# Reading a Three-Helix Minibinder Against a DUF3757 Protein, One Substitution at a Time

The surface covered here is a shallow, mostly greasy patch on a DUF3757 domain-containing protein from Ectothiorhodospiraceae. A helix supplies much of it, with a strand edge on one side and two loops on another. Charged residues dot the rim.

Target sequence: MNAKKCLIALALLPALLGNAHAQLSPSKHWEDAEATCKKSIEEFAPFEFIWEPGTRIFTSASIDESDSIRYSGAGIQFKTPKGDWLRIKYNCHYYPGRQIWRAEIHEYSKNLIDNLMSCQ

Starting binder, a 67-residue minibinder: MSEVEEIKKELKEYIELLKKYPKEEVSKEVIKLANIIEKIMNADMTEEEKEEIMKILKKIKELLDKQ

Modelled complex:
Amino acid sequence: MNAKKCLIALALLPALLGNAHAQLSPSKHWEDAEATCKKSIEEFAPFEFIWEPGTRIFTSASIDESDSIRYSGAGIQFKTPKGDWLRIKYNCHYYPGRQIWRAEIHEYSKNLIDNLMSCQ
Amino acid sequence: MSEVEEIKKELKEYIELLKKYPKEEVSKEVIKLANIIEKIMNADMTEEEKEEIMKILKKIKELLDKQ
Repeated sequence: MNAKKCLIALALLPALLGNAHAQLSPSKHWEDAEATCKKSIEEFAPFEFIWEPGTRIFTSASIDESDSIRYSGAGIQFKTPKGDWLRIKYNCHYYPGRQIWRAEIHEYSKNLIDNLMSCQ
Repeated sequence: MSEVEEIKKELKEYIELLKKYPKEEVSKEVIKLANIIEKIMNADMTEEEKEEIMKILKKIKELLDKQ
């Protein structure tokens, strides 16, 4: 008879741990983000590019206000017209409602101008 | 048209492109700027011409900062 009291207590714990974001879990789509967006990020390079060895393509992810997942990284360098290298920040967005992936890079245009101006 | 005047024209066209598409860099537009910069580096310019180019580049950077 005492074992029945223990079973009742255990039955109450699982109901309180619902998954509120099962459809928008960044970890669930991480490998797809890397597989889909790697080439798109490379295609932004005007010249050569290098992925840094031993670095993940994306190092963070967040859920945006539009119910999309944003994967972020800085593991690539693009060669400048000067022949040196600039580290590039990039995002890959997943829109689950449309099942669309979109890559983008950040601040490369500003960094190219700064690089040219510093050279003189 | 001289090479420097072509470079100025291309930079001014890039400004107009930034005014049209204010929120995102598009891959073709980034590559276009990189190619213009390569031309700037290889062009034979007077100091006056360099100052003119630098002024236009500063304007482009200002527009990029507003995005």

On the target, Tyr108, Ser109, Leu112, Ile113, Leu116 and Met117 run along the helix, with Lys110 and Asp114 adding charge. Ile105 and Arg102 lie on strands, while Pro46, Phe47 and Pro81 sit in loops near Phe44. The binder covers this patch mainly with its second and third helices. Both the structures and the outcomes are computed, not measured: each effect comes from comparing how a structure prediction model scores the interfaces. Whether any of these designs really binds is unknown.

## 1. I40V + L64V

What happens when two greasy side chains are each trimmed slightly? In the starting design, the binder's Ile40 on helix 2 rests against the target's Leu116, and Leu64 on helix 3 covers Ser109 and Lys110.

The variant is a poorer predicted binder, so the start remains the best design so far. Val40 no longer reaches Leu116, and Val64 keeps Ser109 but not Lys110. Binder Tyr14 also loses its hydrogen bond to Ser109. The likely reason is size: valine is shorter than either residue it replaces.

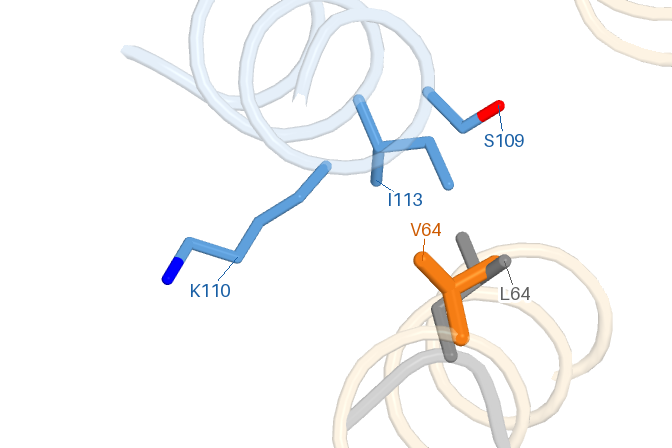
L64V beside target residues Ser109, Lys110 and Ile113, with the old side chain in gray, the new one in orange and the target in blue. Each close-up shows one of several predicted models, with close polar atoms joined by dashes; some don't hold up in repeat predictions, and the text doesn't count them.

## 2. E24Y + E38I

Can two acids on helix 2 give way to uncharged side chains? Binder Glu24 forms a salt bridge with the target's Arg102, and Glu38 lies against Phe47 and Pro81.

These substitutions are predicted to be harmless, with the score about level, and the starting design is kept. Tyr24 still covers Arg102, and Ile38 touches the same two residues as before. An aromatic ring can sit well against arginine, which may make up for the lost charge pair.

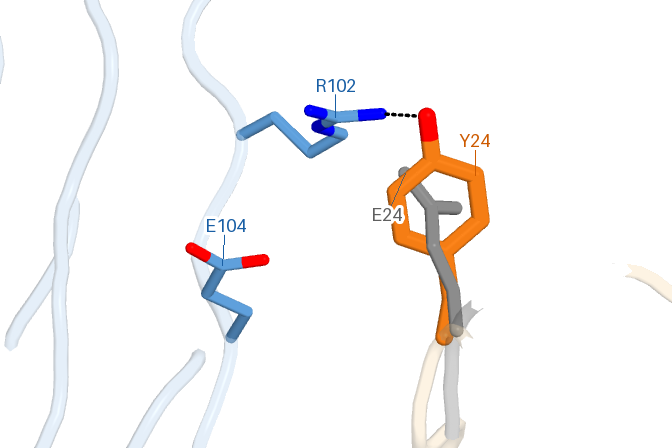
E24Y beside target residues Arg102 and Glu104.

## 3. Y14N + V30L

How do a shorter polar residue on helix 1 and a longer greasy one on helix 2 fare together? Binder Tyr14 hydrogen-bonds to the target's Ser109, and Val30 nestles against Ile105 and Tyr108.

By the score, this variant is far inferior, and the start stays in place. Asn14 has no lasting contact with the target. Leu30 gives up both of Val30's neighbors, though its backbone now hydrogen-bonds to Ser109. Elsewhere, binder Ile31, Ala34 and Lys61 gain contacts while Ile40 loses Leu116. Leucine's extra bulk may unsettle the fit at 30, but the pair can't be separated.

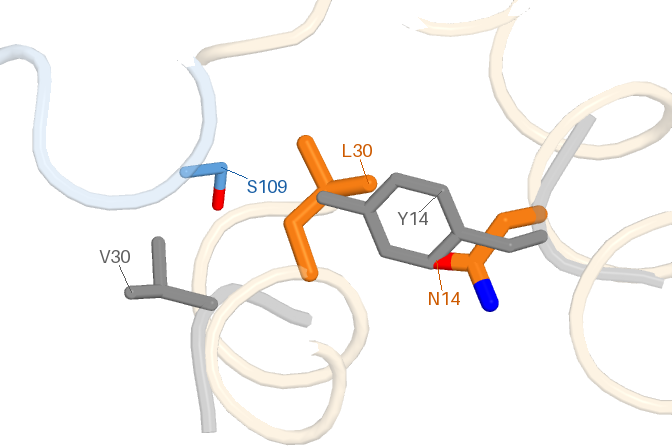
Y14N and V30L near target residue Ser109, with the old binder laid onto the new pose.

## 4. L33D + I60G

Does the center of the interface need its greasy side chains? Binder Leu33 meets the target's Ser109 and Ile113, and Ile60 approaches Ile113 from helix 3.

The pair is predicted to be very harmful, and the starting design carries on. The model no longer settles on a placement it trusts, so no new contacts can be read. A plausible reason is lost greasy cover: aspartate brings a charge to this spot, and glycine brings no side chain at all.

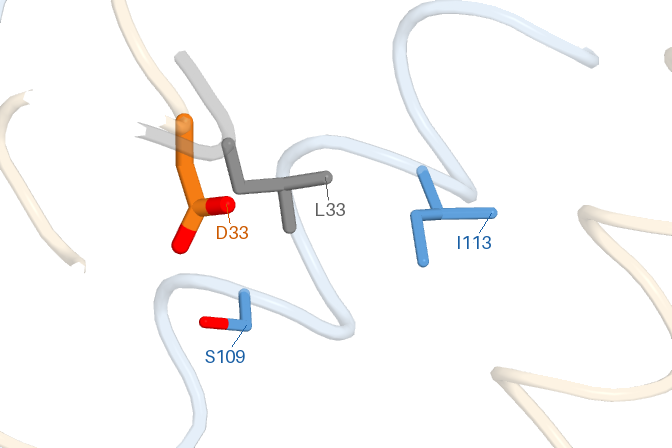
L33D near target residues Ser109 and Ile113, with the variant laid onto the earlier design's pose.

## 5. V30N + M41V

What if position 30 turns polar while position 41 gets smaller? Binder Val30 sits against the target's Ile105 and Tyr108, and Met41 reaches Pro81, Lys82 and Leu116.

This one is a better predicted binder and becomes the best design so far, so both substitutions are carried forward. The contact list alone would not suggest it: Asn30 keeps only Tyr108, Val41 hardly reaches its old neighbors, and Tyr14 loses its bond to Ser109. Asparagine may suit the polar groups around this part of the patch, but the gain can't be assigned to either substitution.

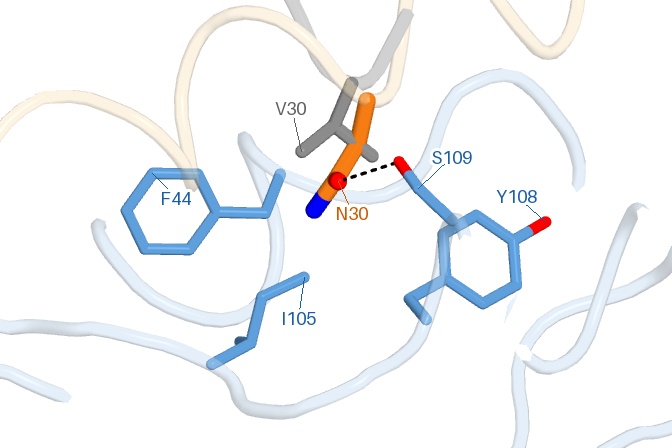
V30N beside target residues Phe44, Ile105, Tyr108 and Ser109.

## 6. L57F + K61E

Can helix 3 take a larger aromatic residue along with a reversed charge? In the best design so far, binder Leu57 touches the target's Ile113. Lys61 touches Ile113 too, and forms a salt bridge with Asp114.

The variant is a much poorer predicted binder and is set aside. Its placement is too uncertain to read contacts from. The clearest suspect is charge, since Glu61 would face Asp114 with like against like, though L57F may share the blame.

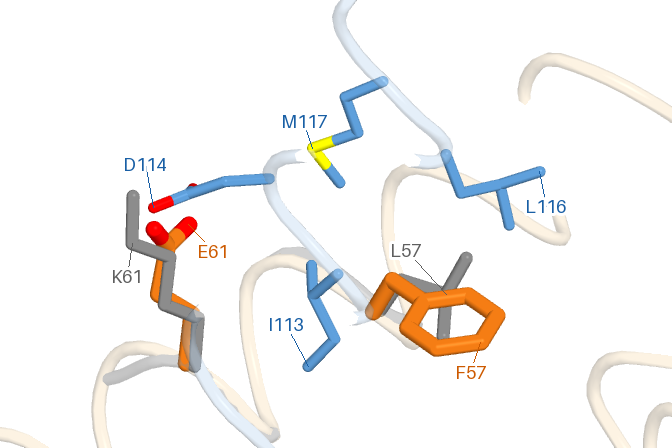
L57F and K61E near target residues Ile113, Asp114, Leu116 and Met117, with the variant laid onto the earlier design's pose.

## 7. A34L + K58R

Is there room for more than alanine at position 34? Binder Ala34 touches the target's Pro46 and Phe47, while Lys58 lies along Met117.

The score puts this variant far behind, and the best design so far is unchanged. Yet Leu34 gains neighbors, meeting Pro46, Pro81, Tyr108 and Leu112, and Arg58 still covers Met117. In exchange, binder Ser27 loses its side-chain hydrogen bond to the backbone of Ile105, and Ile31 loses Pro46. Those losses may outweigh the new contacts, but the list doesn't settle the matter.

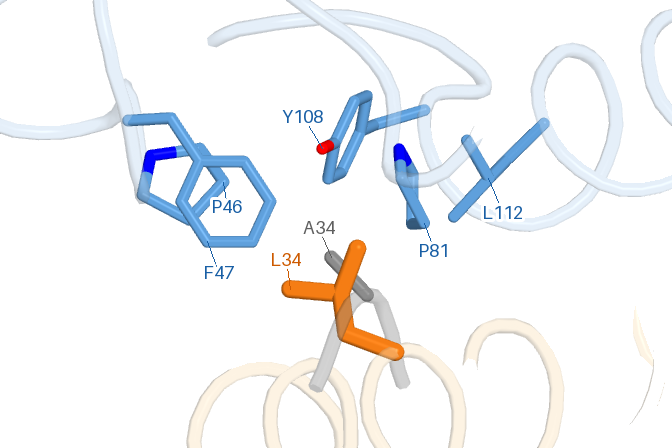
A34L beside target residues Pro46, Phe47, Pro81, Tyr108 and Leu112.

## 8. I31M + A34I

What does reshaping two neighboring greasy positions do? Binder Ile31 rests on the target's Phe44 and Pro46, next to Ala34 on Pro46 and Phe47.

Together the substitutions are predicted to be harmful, though not drastically so, and neither is kept. Met31 holds Pro46 but lets go of Phe44. Ile34 keeps its neighbors and adds Tyr108, while Lys61 and Asp65 pick up contacts on helix 3. Against that, Ser27 again loses its bond to the backbone of Ile105. That lost polar contact may matter more than the added greasy ones.

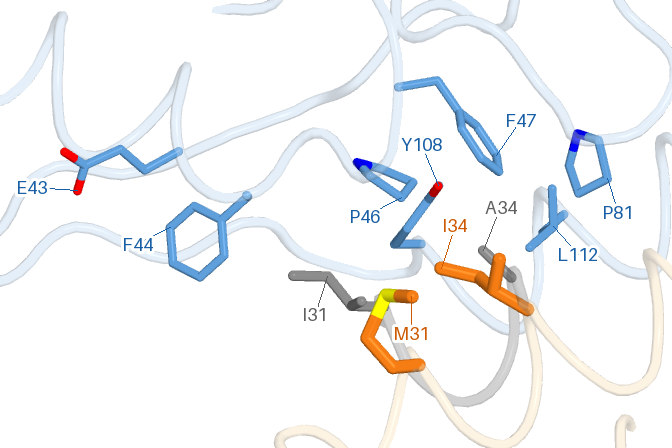
I31M and A34I among target residues Glu43, Phe44, Pro46, Phe47, Pro81, Tyr108 and Leu112.

## 9. L33I + K61N

How much do the branching of a greasy side chain and the charge of a polar one count? Binder Leu33 contacts the target's Ser109 and Ile113, and Lys61 pairs with Asp114 while touching Ile113.

The result is a far poorer predicted binder, and the best design so far stands. Ile33 keeps Ser109 only, although Ile37 now reaches Ile113. Asn61 still touches Ile113 and hydrogen-bonds to Asp114. Ser27's bond to the Ile105 backbone disappears. One likely cost is that neutral asparagine cannot offer lysine's charge attraction to Asp114.

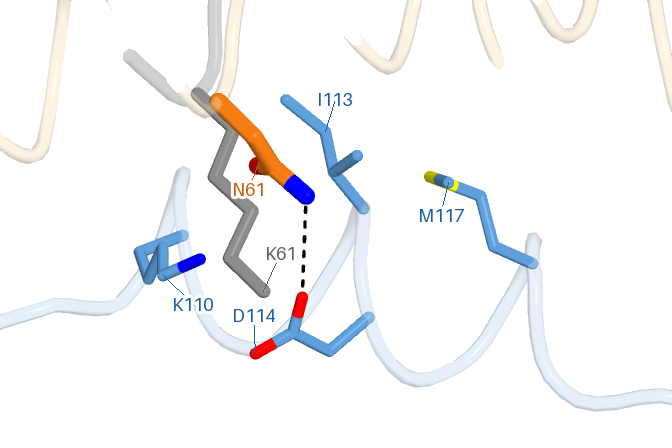
K61N beside target residues Lys110, Ile113, Asp114 and Met117.

## 10. E25K + N30E

Would a charged residue serve at position 30? Binder Asn30 sits against the target's Tyr108, while Glu25 has no lasting contact with the target.

By the score, the variant is much inferior and goes no further. Lys25 remains without a contact, which points toward position 30 without proving it. Glu30's side chain hydrogen-bonds to the backbone of Glu107 and Tyr108, its own backbone bonds to Ser109, and it also rests on Ser109. Meanwhile Ile31, Ala34 and Ile40 lose Pro46, Phe47 and Leu116 in turn. The new polar contacts seem to come at the expense of greasy ones.

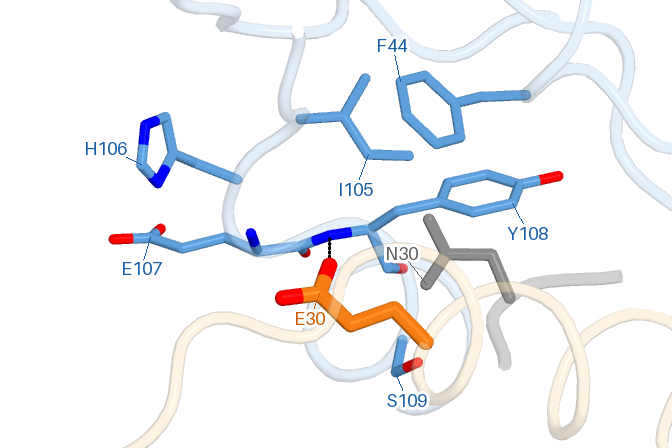
N30E beside target residues Phe44, Ile105, His106, Glu107, Tyr108 and Ser109.

## 11. I40L + L64N

What if position 40 keeps its size but changes shape, while 64 turns polar? Binder Ile40 meets the target's Leu116, and Leu64 covers Ser109 and Lys110.

This pair is predicted to be very harmful, so the best design so far is retained. The model offers no placement firm enough to interpret. Asparagine can't supply the greasy cover that leucine gives, which may explain part of the drop; the share due to I40L is unknown.

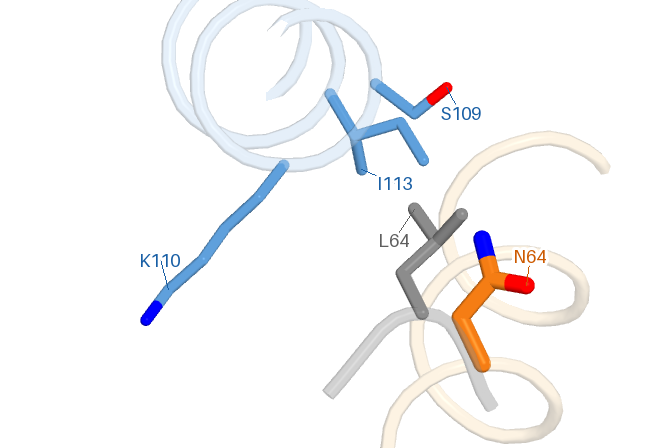
L64N beside target residues Ser109, Lys110 and Ile113.

## 12. L33Y + I60Y

Could two tyrosines fill the middle of the interface? Binder Leu33 lies on the target's Ser109 and Ile113, and Ile60 also leans on Ile113.

The variant is a far poorer predicted binder, and nothing is carried forward. Its position on the target is left unresolved. Both tyrosines are bulkier than the residues they replace, so crowding around Ile113 is a reasonable guess.

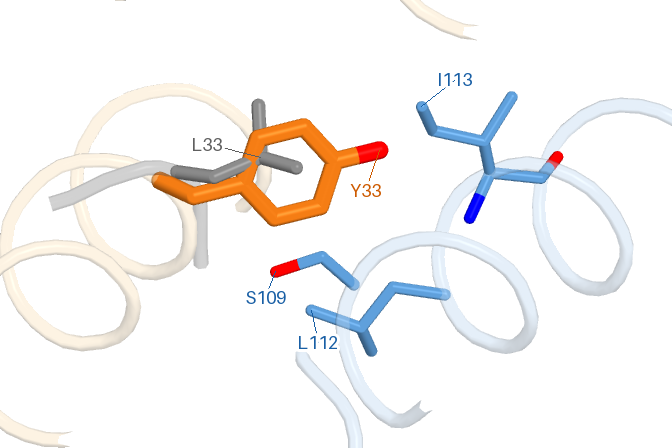
L33Y near target residues Ser109, Leu112 and Ile113, with the variant laid onto the earlier design's pose.

## 13. K28Y + L33V

And what if position 33 stays greasy but gets smaller, with an aromatic residue at 28? Binder Lys28 only grazes the target's Phe44, while Leu33 touches Ser109 and Ile113.

The score falls a long way, leaving the best design so far in place. Tyr28 finds no lasting partner. Val33 keeps Ser109 but not Ile113, Ser27 loses its bond to the Ile105 backbone, and Glu38 leaves Pro81. Valine's shorter reach probably contributes, although K28Y can't be cleared.

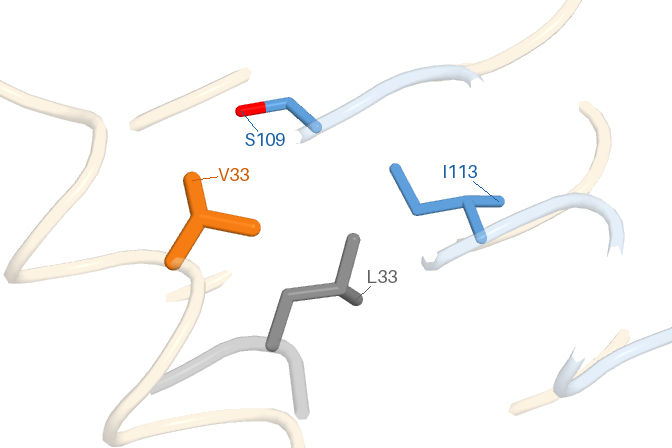
L33V beside target residues Ser109 and Ile113.

## 14. L18I + S27Q

Can a longer polar side chain replace the small one at position 27? Binder Ser27 touches the target's Phe44 and hydrogen-bonds to the backbone of Ile105. Leu18, on helix 1, makes no lasting contact with the target.

The variant is superior by the score and becomes the best design so far, with both substitutions kept. Gln27 retains the Phe44 contact and the bond to the Ile105 backbone, and now covers Ile105 as well. Leu33 loses Ile113 and Glu38 loses Phe47. Glutamine's extra length, with its polar end intact, is a likely source of the gain, but Ile18 may help in ways the contacts don't show.

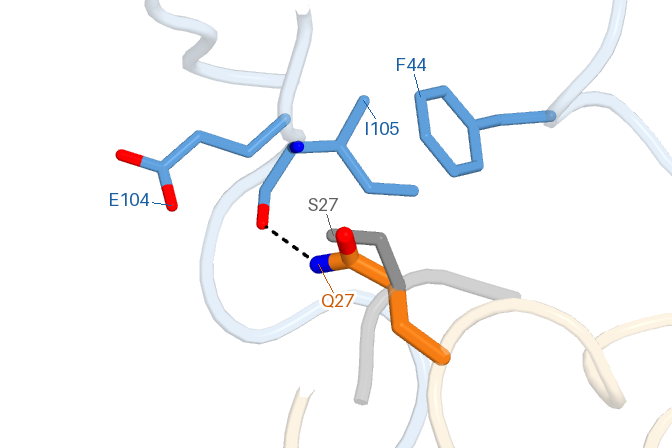
S27Q beside target residues Phe44, Glu104 and Ile105.

## 15. I31E + K61W

What if a greasy residue becomes charged and a charged one becomes aromatic? In the best design so far, binder Ile31 rests on the target's Pro46. Lys61 touches Lys110 and Ile113 and forms a salt bridge with Asp114.

Together these are predicted to be very harmful, and neither is adopted. No trustworthy placement emerges. Both substitutions put the wrong polarity in place, it seems: a charge beside a proline, and a neutral ring where Asp114 had a positive partner.

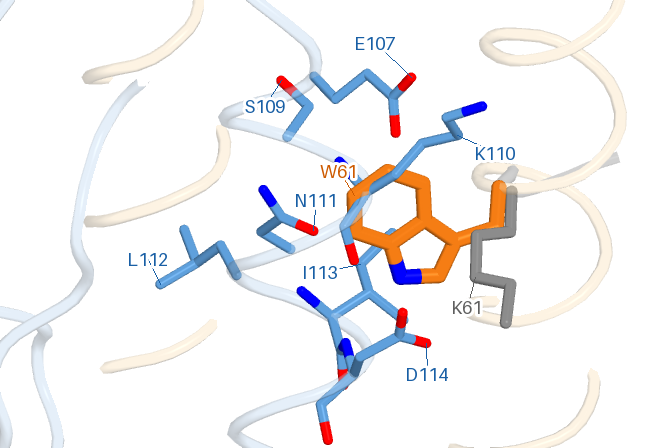
K61W near target residues Glu107 to Asp114, with the variant laid onto the earlier design's pose.

## 16. L33M + K58F

Is a flexible greasy residue acceptable at 33, with an aromatic one at 58? Binder Leu33 now contacts the target's Ser109 and Leu112, and Lys58 lies along Met117.

The variant is a much poorer predicted binder, so the best design so far holds. The model again fails to commit to a placement. Methionine and phenylalanine are both greasy, so polarity at 33 can't be the cause, and the contacts don't reveal what is.

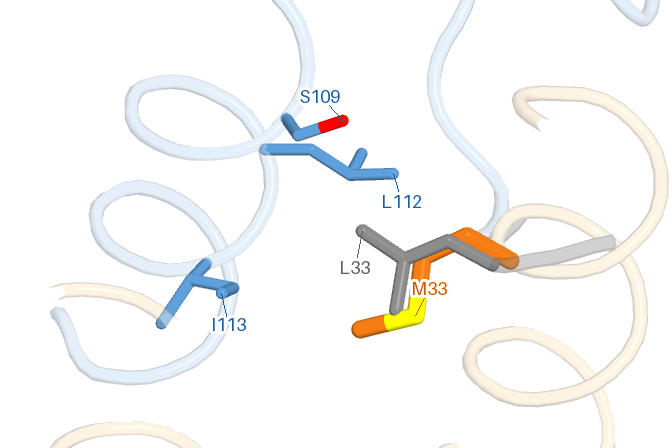
L33M near target residues Ser109, Leu112 and Ile113, with the variant laid onto the earlier design's pose.

## 17. L33F + M54K

What do a ring at position 33 and a charge at position 54 do? Binder Leu33 touches the target's Ser109 and Leu112, while Met54 covers Leu116 and Met117.

The pair ranks far lower by the score and is dropped. Phe33 actually gains Ile113 while keeping its old neighbors, and Lys54 holds Met117 but not Leu116. The whole binder shifts, however: Gln27 leaves Phe44 and Ile105, and Ile40 leaves Leu116. The larger ring may push the helix out of place, with M54K possibly adding to the harm.

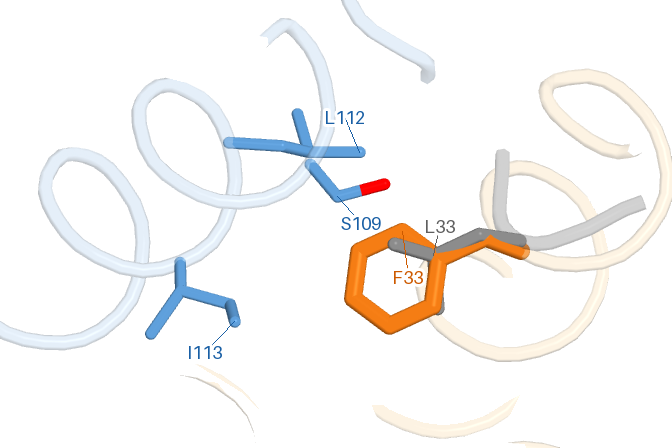
L33F beside target residues Ser109, Leu112 and Ile113.

## 18. A34F + K58R

How does an aromatic residue do at position 34? Binder Ala34 touches the target's Pro46 and Phe47, and Lys58 again lies along Met117.

The substitutions are predicted to be harmless: the score hardly moves, and the best design so far is kept. Phe34 holds both loop residues and adds Thr80 and Pro81, Arg58 still covers Met117, and Tyr14 regains its hydrogen bond to Ser109. A ring can lie well against prolines, which may offset its bulk. Since Leu34 fared far worse beside the same K58R, though in an earlier background, size alone doesn't decide this position.

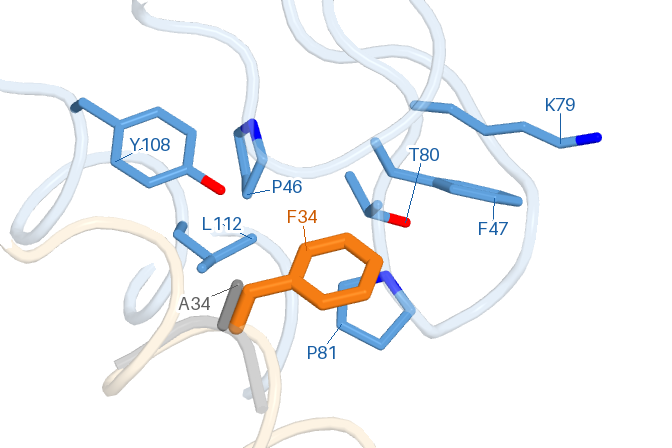
A34F beside target residues Pro46, Phe47, Lys79, Thr80, Pro81, Tyr108 and Leu112.

## 19. Q27R + D65Y

Can position 27 take a positive charge while 65 gives up its negative one? Binder Gln27 covers the target's Phe44 and Ile105 and bonds to the Ile105 backbone. Asp65 forms a salt bridge with Lys110.

This is a far poorer predicted binder, and the best design so far is unchanged. Arg27 loses all of those contacts and only brushes Ser109. Tyr65 finds plenty, touching Glu107, Ser109 and Lys110 and bonding to the Lys110 backbone, but Leu64 loses Ser109 and Lys110, and Leu57 loses Met117. The lost charge pair with Lys110 may hurt, as may the emptied site at 27.

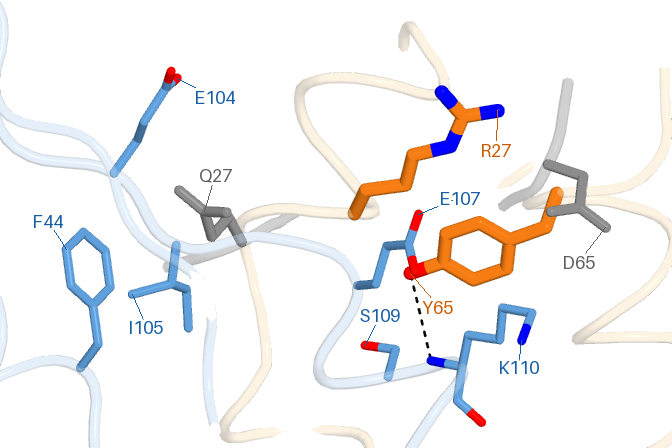
Q27R and D65Y among target residues Phe44, Glu104, Ile105, Glu107, Ser109 and Lys110.

## What this target wants from a binder

The overall best design is the start plus V30N, M41V, L18I and S27Q, and it is a far better predicted binder than the start.

Final design: MSEVEEIKKELKEYIELIKKYPKEEVQKENIKLANIIEKIVNADMTEEEKEEIMKILKKIKELLDKQ

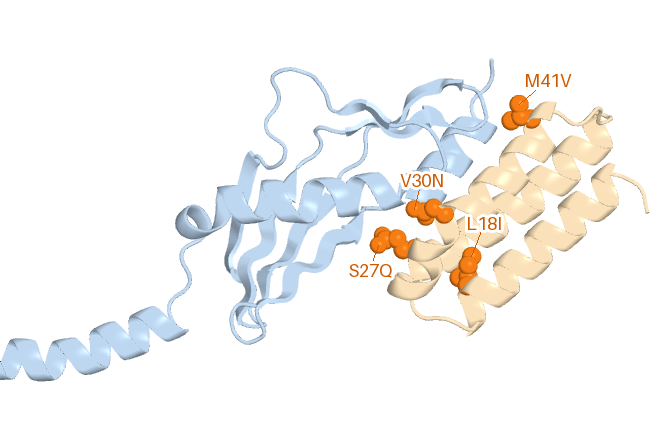
The whole final complex, with the target in pale blue, the binder in pale orange, and the side chains that differ from the start as orange spheres.

The predictions favor a greasy core with well-placed polar contacts at its edge. Leucine at binder position 33 looks the most demanding: aspartate, isoleucine, tyrosine, valine, methionine and phenylalanine all came out far worse, though always with a partner substitution. Ile40 and Leu64 are also best left alone, since the shorter valines and the I40L + L64N pair both lost ground. Ile31 over Pro46 should stay greasy, and Ile57-style swaps are untested: at 57 only phenylalanine was tried, alongside a charge reversal.

Near the strand edge, position 27 favors an uncharged polar side chain that can reach the backbone of Ile105, with glutamine preferred to serine and arginine doubtful. Position 30 favors asparagine over valine, while leucine and glutamate did poorly. In the final model, Asn30 bonds to the backbone of Phe44 and touches Pro46 and Tyr108.

On helix 3, Lys61 should keep its positive charge for Asp114; glutamate, asparagine and tryptophan all came with large losses. Asp65 opposite Lys110 is probably worth keeping too. Positions 24, 38 and 58 seem more forgiving, at least toward tyrosine, isoleucine and arginine respectively. Position 34 accepts alanine or phenylalanine, but leucine and isoleucine are riskier.

Above all, avoid charge or excess bulk in the greasy center, and don't judge a substitution by new contacts alone: several variants gained neighbors and still scored worse. Because the substitutions came in pairs, each of these preferences remains a prediction to test singly.